The target is an anti-sigma factor antagonist from Verrucomicrobiota.

Target sequence: MKPTVRTHPNAVVIELEGDADLATVPEFQKIVREQMKAGVKRLIIDFTKVTFVNTPVWAVVVEYYQHASSSGTEFALAGIQGRVDASFKIVRLGDFITHLPTVEAALTATDLTSKR

Starting nanobody sequence: QVQLQESGGGLVQAGGSLRLSCAASGSIIGNAFPGWYRQAPGKQREFVAISLASLSRYAGSVKGRFTISRDNAKNTVYLQMNSLEPEDTAVYYCNVLLDTGLYWGQGTQVTVSA

Predicted structure:
């Protein structure tokens, strides 16, 4: 699967789909890196169509959360459900990474930088 | 199937230190998210620490006192526990999240006396 990039006036949404696993990592990581270098104001990772996520993909999420935190880029996850929610809880990313039920909520939120 | 075995528990006085080890069967630590949980008598198992690739996270009650680390050559995960308090008394479990599921060790008892 290849991630899809969707550009909005104040945000970029990176859509993942299906099983997000080790095969996903090279393209996902490349895309996120490019968006961070371009100075995007808000970066949203869309899990709405994702059925499974393994640890290499979560590691990329953690890496770019840290980059966003240090650069002032707003960073959020959206649409986590089902089996993805189970693994998300185990890795405890929700303790420090902003996550919202939908991409729409993430696009319209006024501030995604406040988190524990 | 993955087997995890904790060791290093015991009795220690308050203010003391203890290092727990979790040995894993096979070479799985490099691409895994290992963690530590604990369960005190009459309480639910609670999160202690997790090693994510680029960072580690801790429960608020142990932050600054406990450190998770790993030695990939030994396929082993550690929990260094400093400034121990009686409230840290519990059975400590290591776990590992893999693509095939979540695996747990058998636990090791830590008792901190006043």
């Amino acid at each position: 699967m290849k991630p899809t990039v969707r550009t909005h006036p104040n945000a970029v949404v990176i859509e993942l789909e299906g099983d997000a696993d080790l095969a996903t990592v090279p393209e996902f990581q490349k895309i996120v890196r490019e968006q961070m270098k371009a100075g995007v104001k808000r970066l949203i990772i869309d899990f709405t169509k994702v059925t499974f996520v393994n640890t290499p993909v979560w590691a990329v999420v953690v890496e770019y959360y840290q980059h966003a935190s240090s650069s002032g880029t707003e960073f959020a996850l959206a649409g986590i459900q089902g089996r993805v929610d189970a693994s998300f809880k185990i890795v405890r990313l929700g303790d420090f990474i902003t996550h919202l039920p939908t991409v729409e909520a993430a696009l319209t939120a006024t501030d995604l930088t406040s988190k524990r | 199937q993955v087997q995890l075995q904790e060791s290093g528990g015991g009795l220690v006085q308050a203010g003391g230190s203890l290092r727990l080890s979790c040995a894993a069967s096979g070479s799985i630590i490099g691409n895994a998210f290992p963690g530590w949980y604990r369960q005190a008598p009459g309480k639910q198992r609670e999160f202690v620490a997790i090693s994510l690739a680029s960072l580690s996270r801790y429960a608020g009650s142990v932050k600054g006192r406990f450190t998770i680390s790993r030695d990939n050559a030994k396929n082993t995960v550690y929990l260094q526990m400093n400034s121990l308090e009686p409230e840290d008394t519990a059975v400590y479990y290591c776990n590992v999240l893999l693509d095939t599921g979540l695996y747990w060790g058998q636990g090791t008892q830590v008792t901190v006396s006043a």

All structures and binding effects described here are computed predictions rather than measurements.

Trial 1. How does the L52I, L98I, D99S variant stack up against the baseline, initially the starting nanobody?

Result: Far behind it in predicted binding. In the baseline, binder L52 rests against target F96, binder D99 hydrogen-bonds to target N54, and binder L98 has no steady partner. The variant cannot be placed reliably, so its contacts are unknown. The baseline stays until a variant beats it.

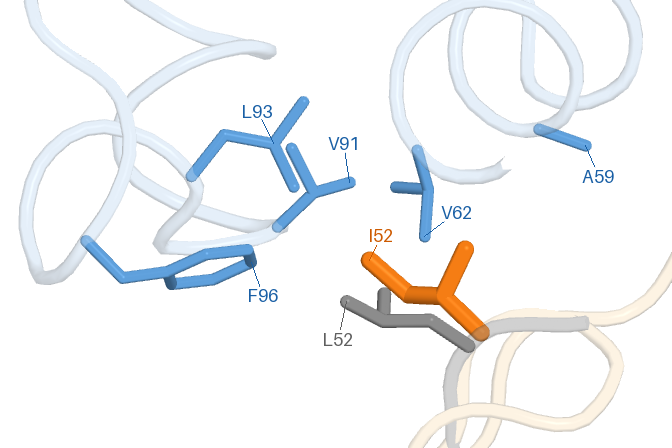
L52I is overlaid on the earlier pose near target V62 and F96, with the old side chain gray, the new one orange and target residues blue. Only one of the repeated predictions is pictured each time, with dashes for its possible hydrogen bonds; only those that persist from model to model count as bonds in the text.

Trial 2. Which direction does affinity move with just L52I and D99S?

Result: Downward, the prediction says. Both changes reshape side chains that touch the target, at its F96 and N54, but without a dependable pose neither can be singled out.

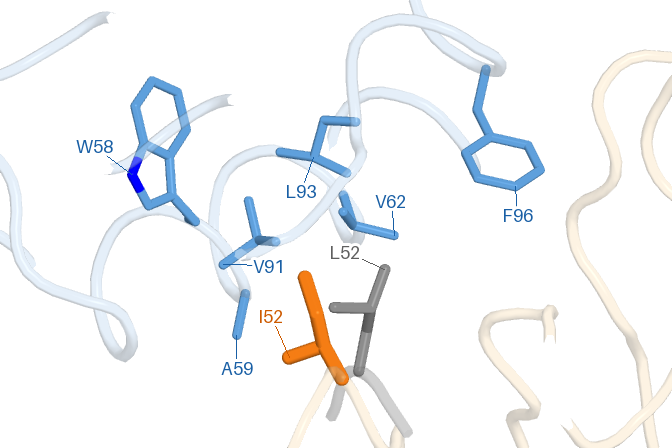
L52I is shown beside target V62, L93 and F96.

Trial 3. Is this binder improved by F33T and I50W?

Result: It appears not; predicted binding worsens sharply. Binder F33 lies against target T55, W58, A59 and V91, the last also touched by binder I50. The new arrangement is uncertain, but threonine may leave a hollow while tryptophan crowds its neighbours.

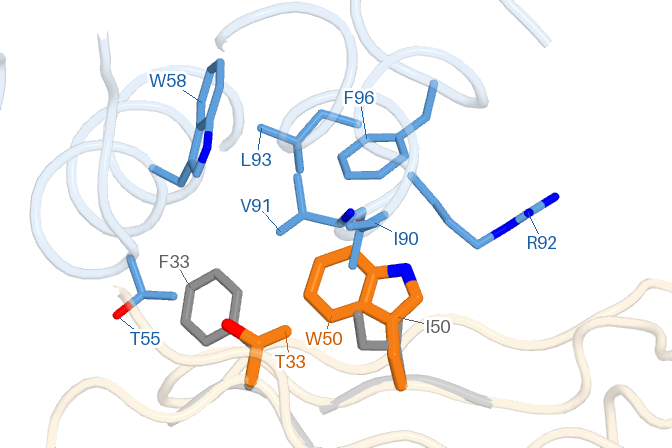
F33T and I50W are overlaid on the earlier pose near target W58 and V91.

Trial 4. Would the L52W, L97M variant bind better or worse than the baseline?

Result: Much worse, as modelled. Binder L52 meets target F96, and binder L97 meets target T55 and I90. Both replacements are hydrophobic, so shape may be the problem, though no trustworthy pose confirms this.

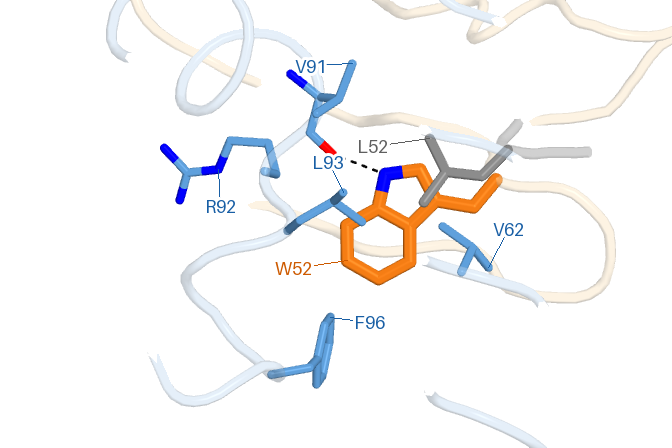
L52W is shown beside target V91, L93 and F96.

Trial 5. Does the F33L, S56T, G101P variant gain or lose affinity?

Result: It loses predicted affinity. Of these binder residues, only F33 steadily touches the target. Leucine may cover target W58 and V91 less fully, but the variant's placement is unclear and proline could also bend CDR3.

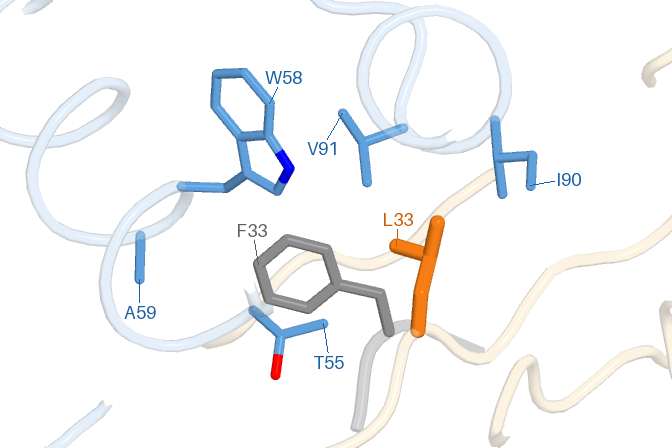
F33L is overlaid on the earlier pose near target W58 and V91.

Trial 6. How does the F33L, L52V, S54P variant stack up against the baseline?

Result: Far behind it in computed binding. Two hydrophobic side chains shrink, and proline cannot reproduce the hydrogen bond from binder S54 to target Q66. No reliable structure shows which matters most.

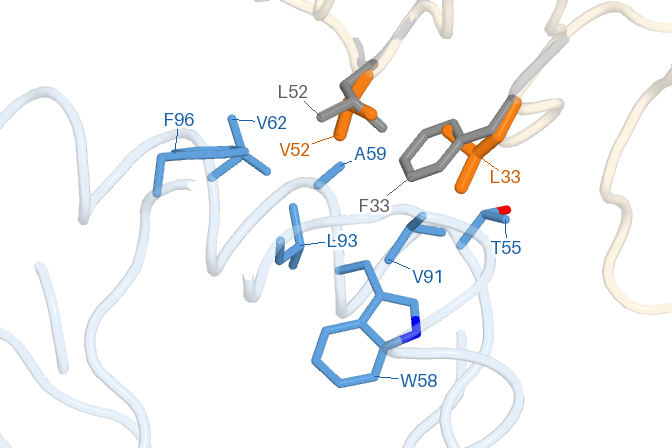
F33L and L52V are overlaid on the earlier pose near target W58 and F96.

Trial 7. Which direction does affinity move with N31S and R57L?

Result: Steeply downward, by prediction. Binder N31 has a backbone hydrogen bond with target T55, and binder R57 leans on target F96. Either contact could suffer, but the variant's position is unresolved.

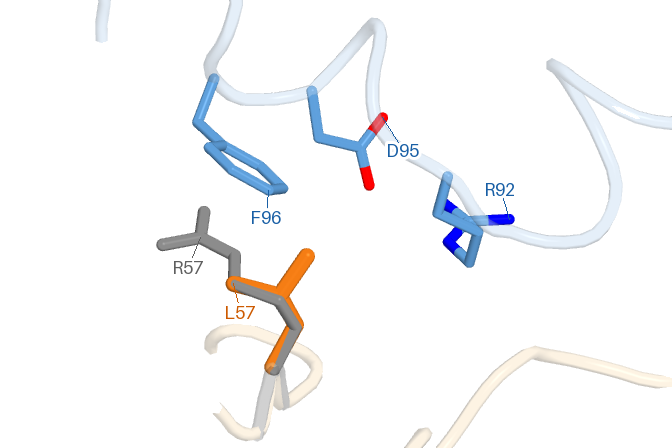
R57L is overlaid on the earlier pose near target D95 and F96.

Trial 8. Is this binder improved by L52I and L98I?

Result: It appears so; predicted binding strengthens, and both changes enter the baseline. Binder I52 keeps the contact with target F96 and adds target V62 and L93, while binder I98 only grazes target T55. Broader hydrophobic packing is a plausible cause, though neither change is tested alone. Trial 1 differs only by D99S, which therefore looks harmful in that setting.

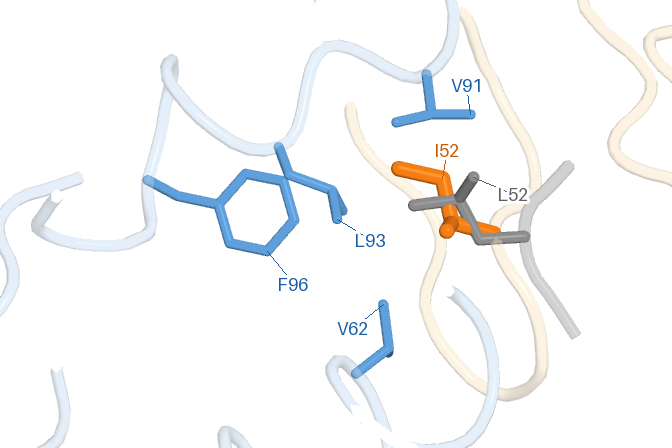
L52I is shown among target V62, V91, L93 and F96.

Trial 9. Would the F33Y, A53F, D99Y variant bind better or worse than the baseline?

Result: Worse, as modelled. The binder shifts. Its Y33 touches target A59 and V62, giving up target T55, W58 and V91. Binder position 53 moves from target A59 to Q66, and binder positions 31 and 99 lose their hydrogen bonds to target T55. New framework contacts apparently do not compensate.

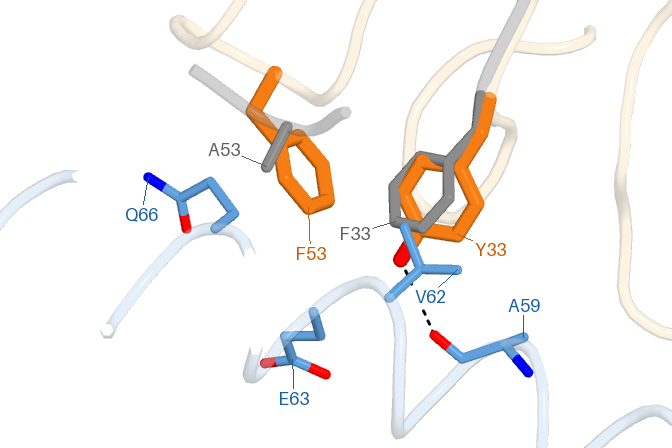
F33Y and A53F appear near target A59, V62 and Q66, with the old binder overlaid on the new pose.

Trial 10. Does the D99S, G101A variant gain or lose affinity?

Result: It gains predicted affinity and becomes the baseline. Binder S99 keeps a hydrogen bond to target T55, adds another between their backbones, and bonds to target N54. Yet this design differs from the poorly performing trial 1 variant only by G101A. Binder A101 has no steady target contact, so its benefit may be indirect, perhaps through a less flexible CDR3.

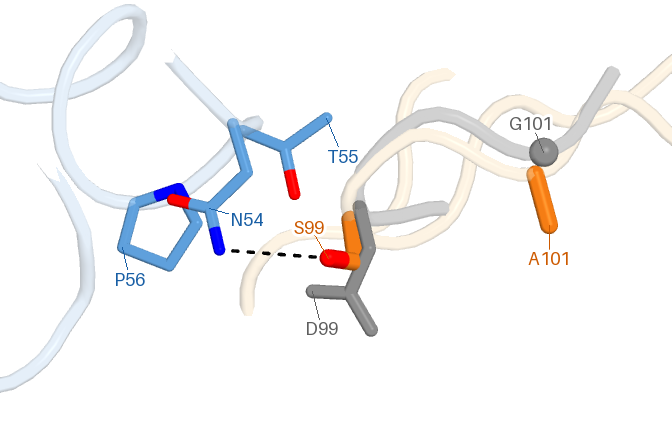
D99S and G101A are shown with target N54, T55 and P56.

Trial 11. How does the F33L, L55R variant stack up against the baseline?

Result: Far behind it in predicted binding. The binder loses its F33 ring and gains a charge where its L55 covers target V62 and F96. Both could disrupt hydrophobic packing, although no convincing pose emerges.

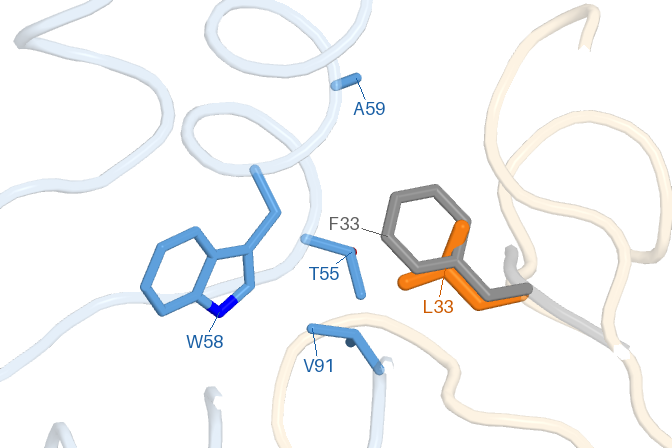
F33L is overlaid on the earlier pose near target T55, W58 and V91.

Trial 12. Which direction does affinity move with N31Y and L102E?

Result: Sharply downward, by prediction. Binder Y31 keeps the backbone hydrogen bond to target T55 but loses packing against target T55 and P56. Binder E102 hardly reaches target I90, which leucine covered, and binder S99 loses its bond to target N54. A carboxylate probably suits that isoleucine poorly.

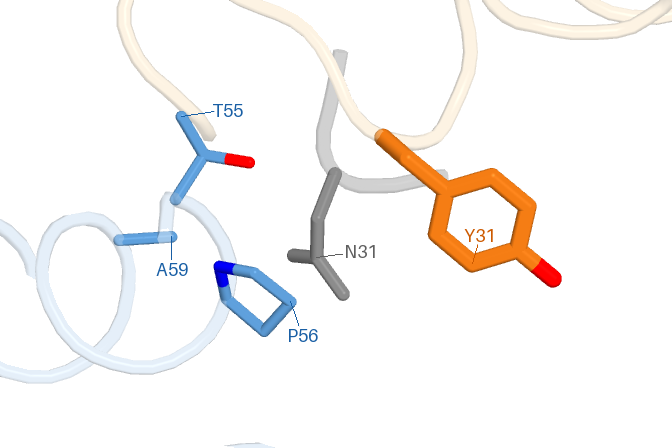
N31Y is shown beside target T55, P56 and A59.

Trial 13. Is this binder improved by L55R and L102I?

Result: It appears not; predicted binding is much weaker. Arginine again replaces the leucine facing target V62 and F96, while the side chain facing target I90 changes shape. Charge on a nonpolar patch is a suspect, but the new contacts are unknown.

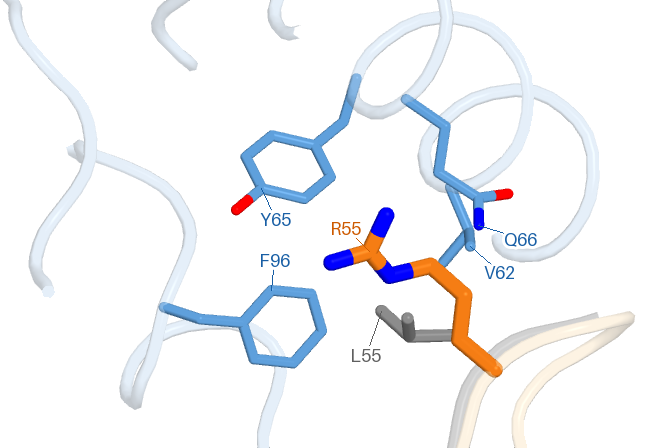
L55R is overlaid on the earlier pose near target V62, Y65 and F96.

Trial 14. Would the N31Y, I50M, I52V variant bind better or worse than the baseline?

Result: Better, as modelled, and all three changes carry forward. Binder Y31 spreads across target L22, T55, P56 and A59. Binder M50 retains target V91, while binder V52 keeps target L93 and trades target V62 and F96 for V91. Binder Y37 gains a hydrogen bond to target R92, and binder R57 a salt bridge to target D95. Credit cannot be divided, and trial 12 suggests that the tyrosine's fit depends on the accompanying changes.

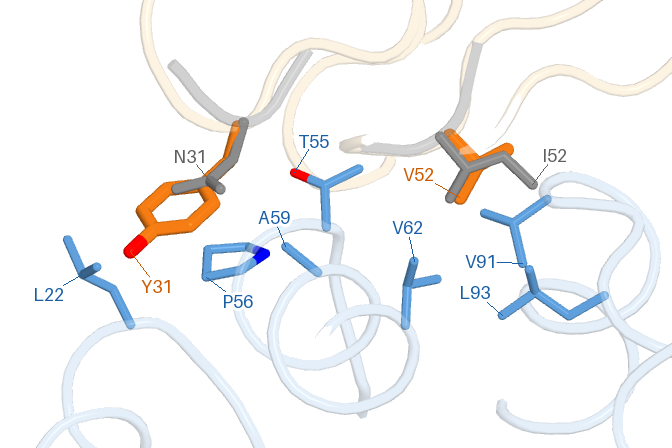
N31Y and I52V are shown with target L22, P56, V91 and L93.

Trial 15. Does the V52I, L97D variant gain or lose affinity?

Result: It loses a great deal of predicted affinity. No reliable pose is found. Earlier baselines tolerate binder I52, so the likelier cause is aspartate replacing the leucine against target T55 and I90.

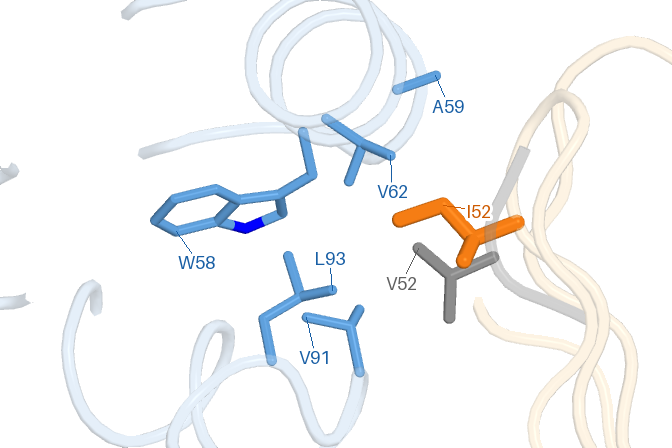
V52I is shown beside target V62, V91 and L93.

Trial 16. How does the A53V, S99Q variant stack up against the baseline?

Result: Far behind it in computed binding. Binder V53 still touches target A59 and V62. Binder Q99 keeps the bonds to target T55 but loses the one to target N54, which also parts from binder T100. Glutamine may be too long here, though these modest differences do not fully explain the drop.

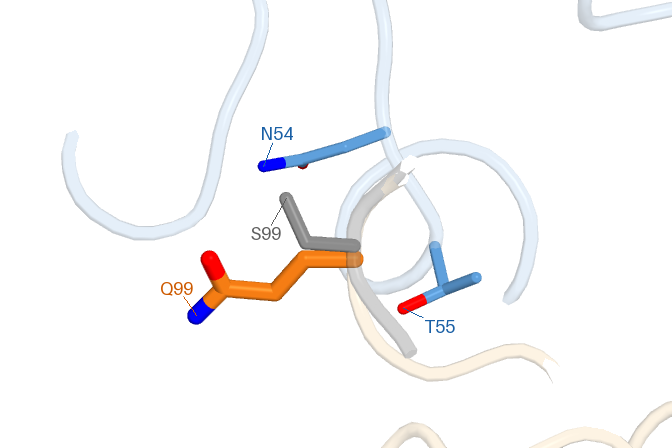
S99Q is shown beside target N54 and T55.

Trial 17. Which direction does affinity move with V52D and L97R?

Result: Far downward, the prediction says. Binder V52 faces target V91 and L93, and binder L97 faces target T55 and I90. Burying charges there would probably be costly, since they must shed water, but the variant's placement is uncertain.

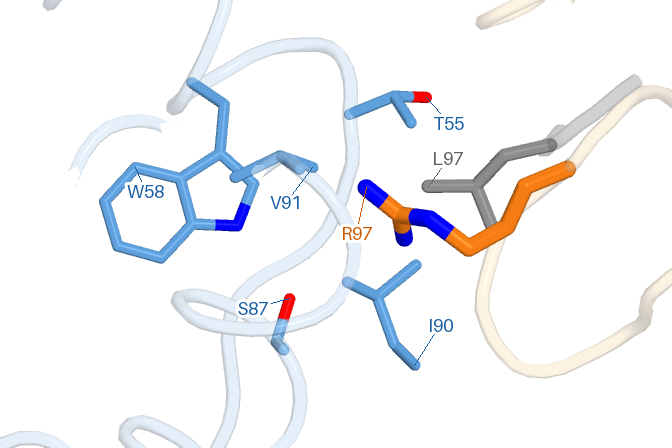
L97R is overlaid on the earlier pose near target T55 and I90.

Trial 18. Is this binder improved by F33L and M50I?

Result: It appears not; predicted binding falls steeply. Both baseline residues touch target V91, and their replacements cannot be located with confidence. Binder I50 serves in earlier baselines, so suspicion falls mainly on losing the ring.

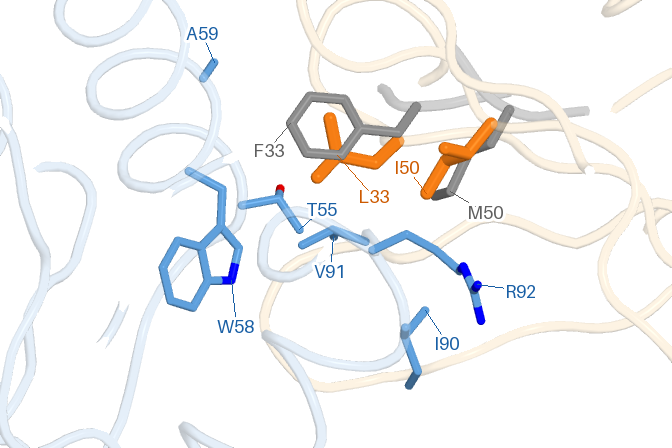
F33L and M50I are shown with target W58, V91 and R92.

Trial 19. Would the I98N, S99H variant bind better or worse than the baseline?

Result: Worse, as modelled. Binder position 98 still only brushes target T55. Binder H99 bonds to target N54 and reaches target P56, but loses the backbone-to-backbone bond with target T55, while binder T100 leaves target N54. The larger side chain may disturb the loop's close fit.

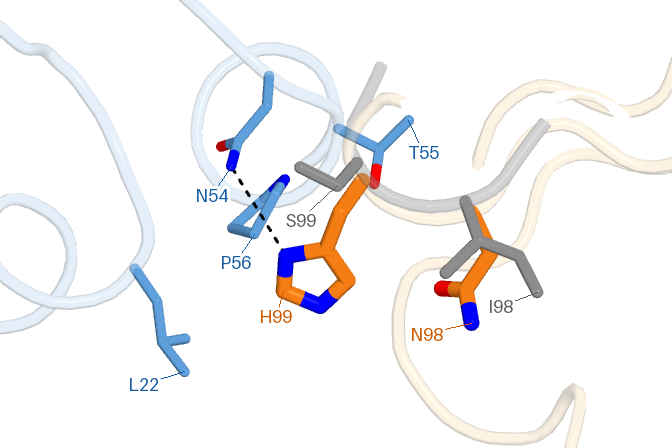
S99H and I98N are shown with target N54, T55 and P56.

The best design comes from trial 14 and is predicted to bind far better than the start, with moderate confidence in its interface. It carries N31Y, I50M, L52V, L98I, D99S and G101A.

Final sequence: QVQLQESGGGLVQAGGSLRLSCAASGSIIGYAFPGWYRQAPGKQREFVAMSVASLSRYAGSVKGRFTISRDNAKNTVYLQMNSLEPEDTAVYYCNVLISTALYWGQGTQVTVSA

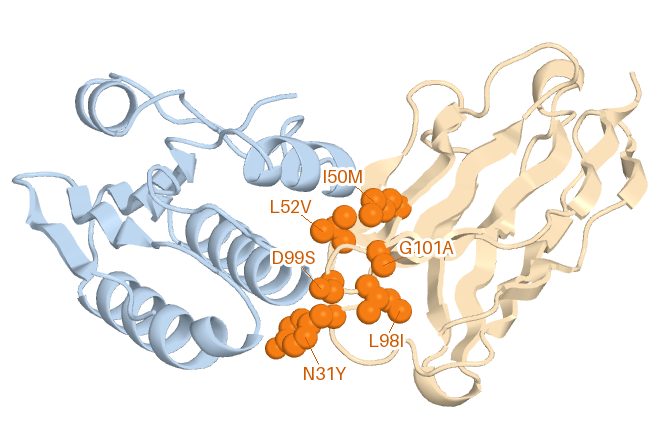
The final complex shows the target in pale blue, the binder in pale orange and the changed side chains as orange spheres.

The predictions favor well-fitted hydrophobic coverage of the target's helices. That means binder F33 against target W58 and V91, medium-sized aliphatic residues at binder positions 50 and 52 near target V91 and L93, binder L55 over target V62 and F96, and binder L97 and L102 against target I90. Small binder A53 fits beside target A59, and binder Y31 can extend coverage to target L22.

Around this core, they favor polar links: binder S54 to target Q66, binder Y37 to target R92, binder R57 to target D95, and binder S99 to target N54 and T55, with that serine accompanied by binder A101.

They argue against replacing binder F33, placing charges at binder positions 52, 55, 97 or 102, and adding bulky residues at 50, 52, 53 or 99. Because these changes come in combinations, each individual warning remains an inference.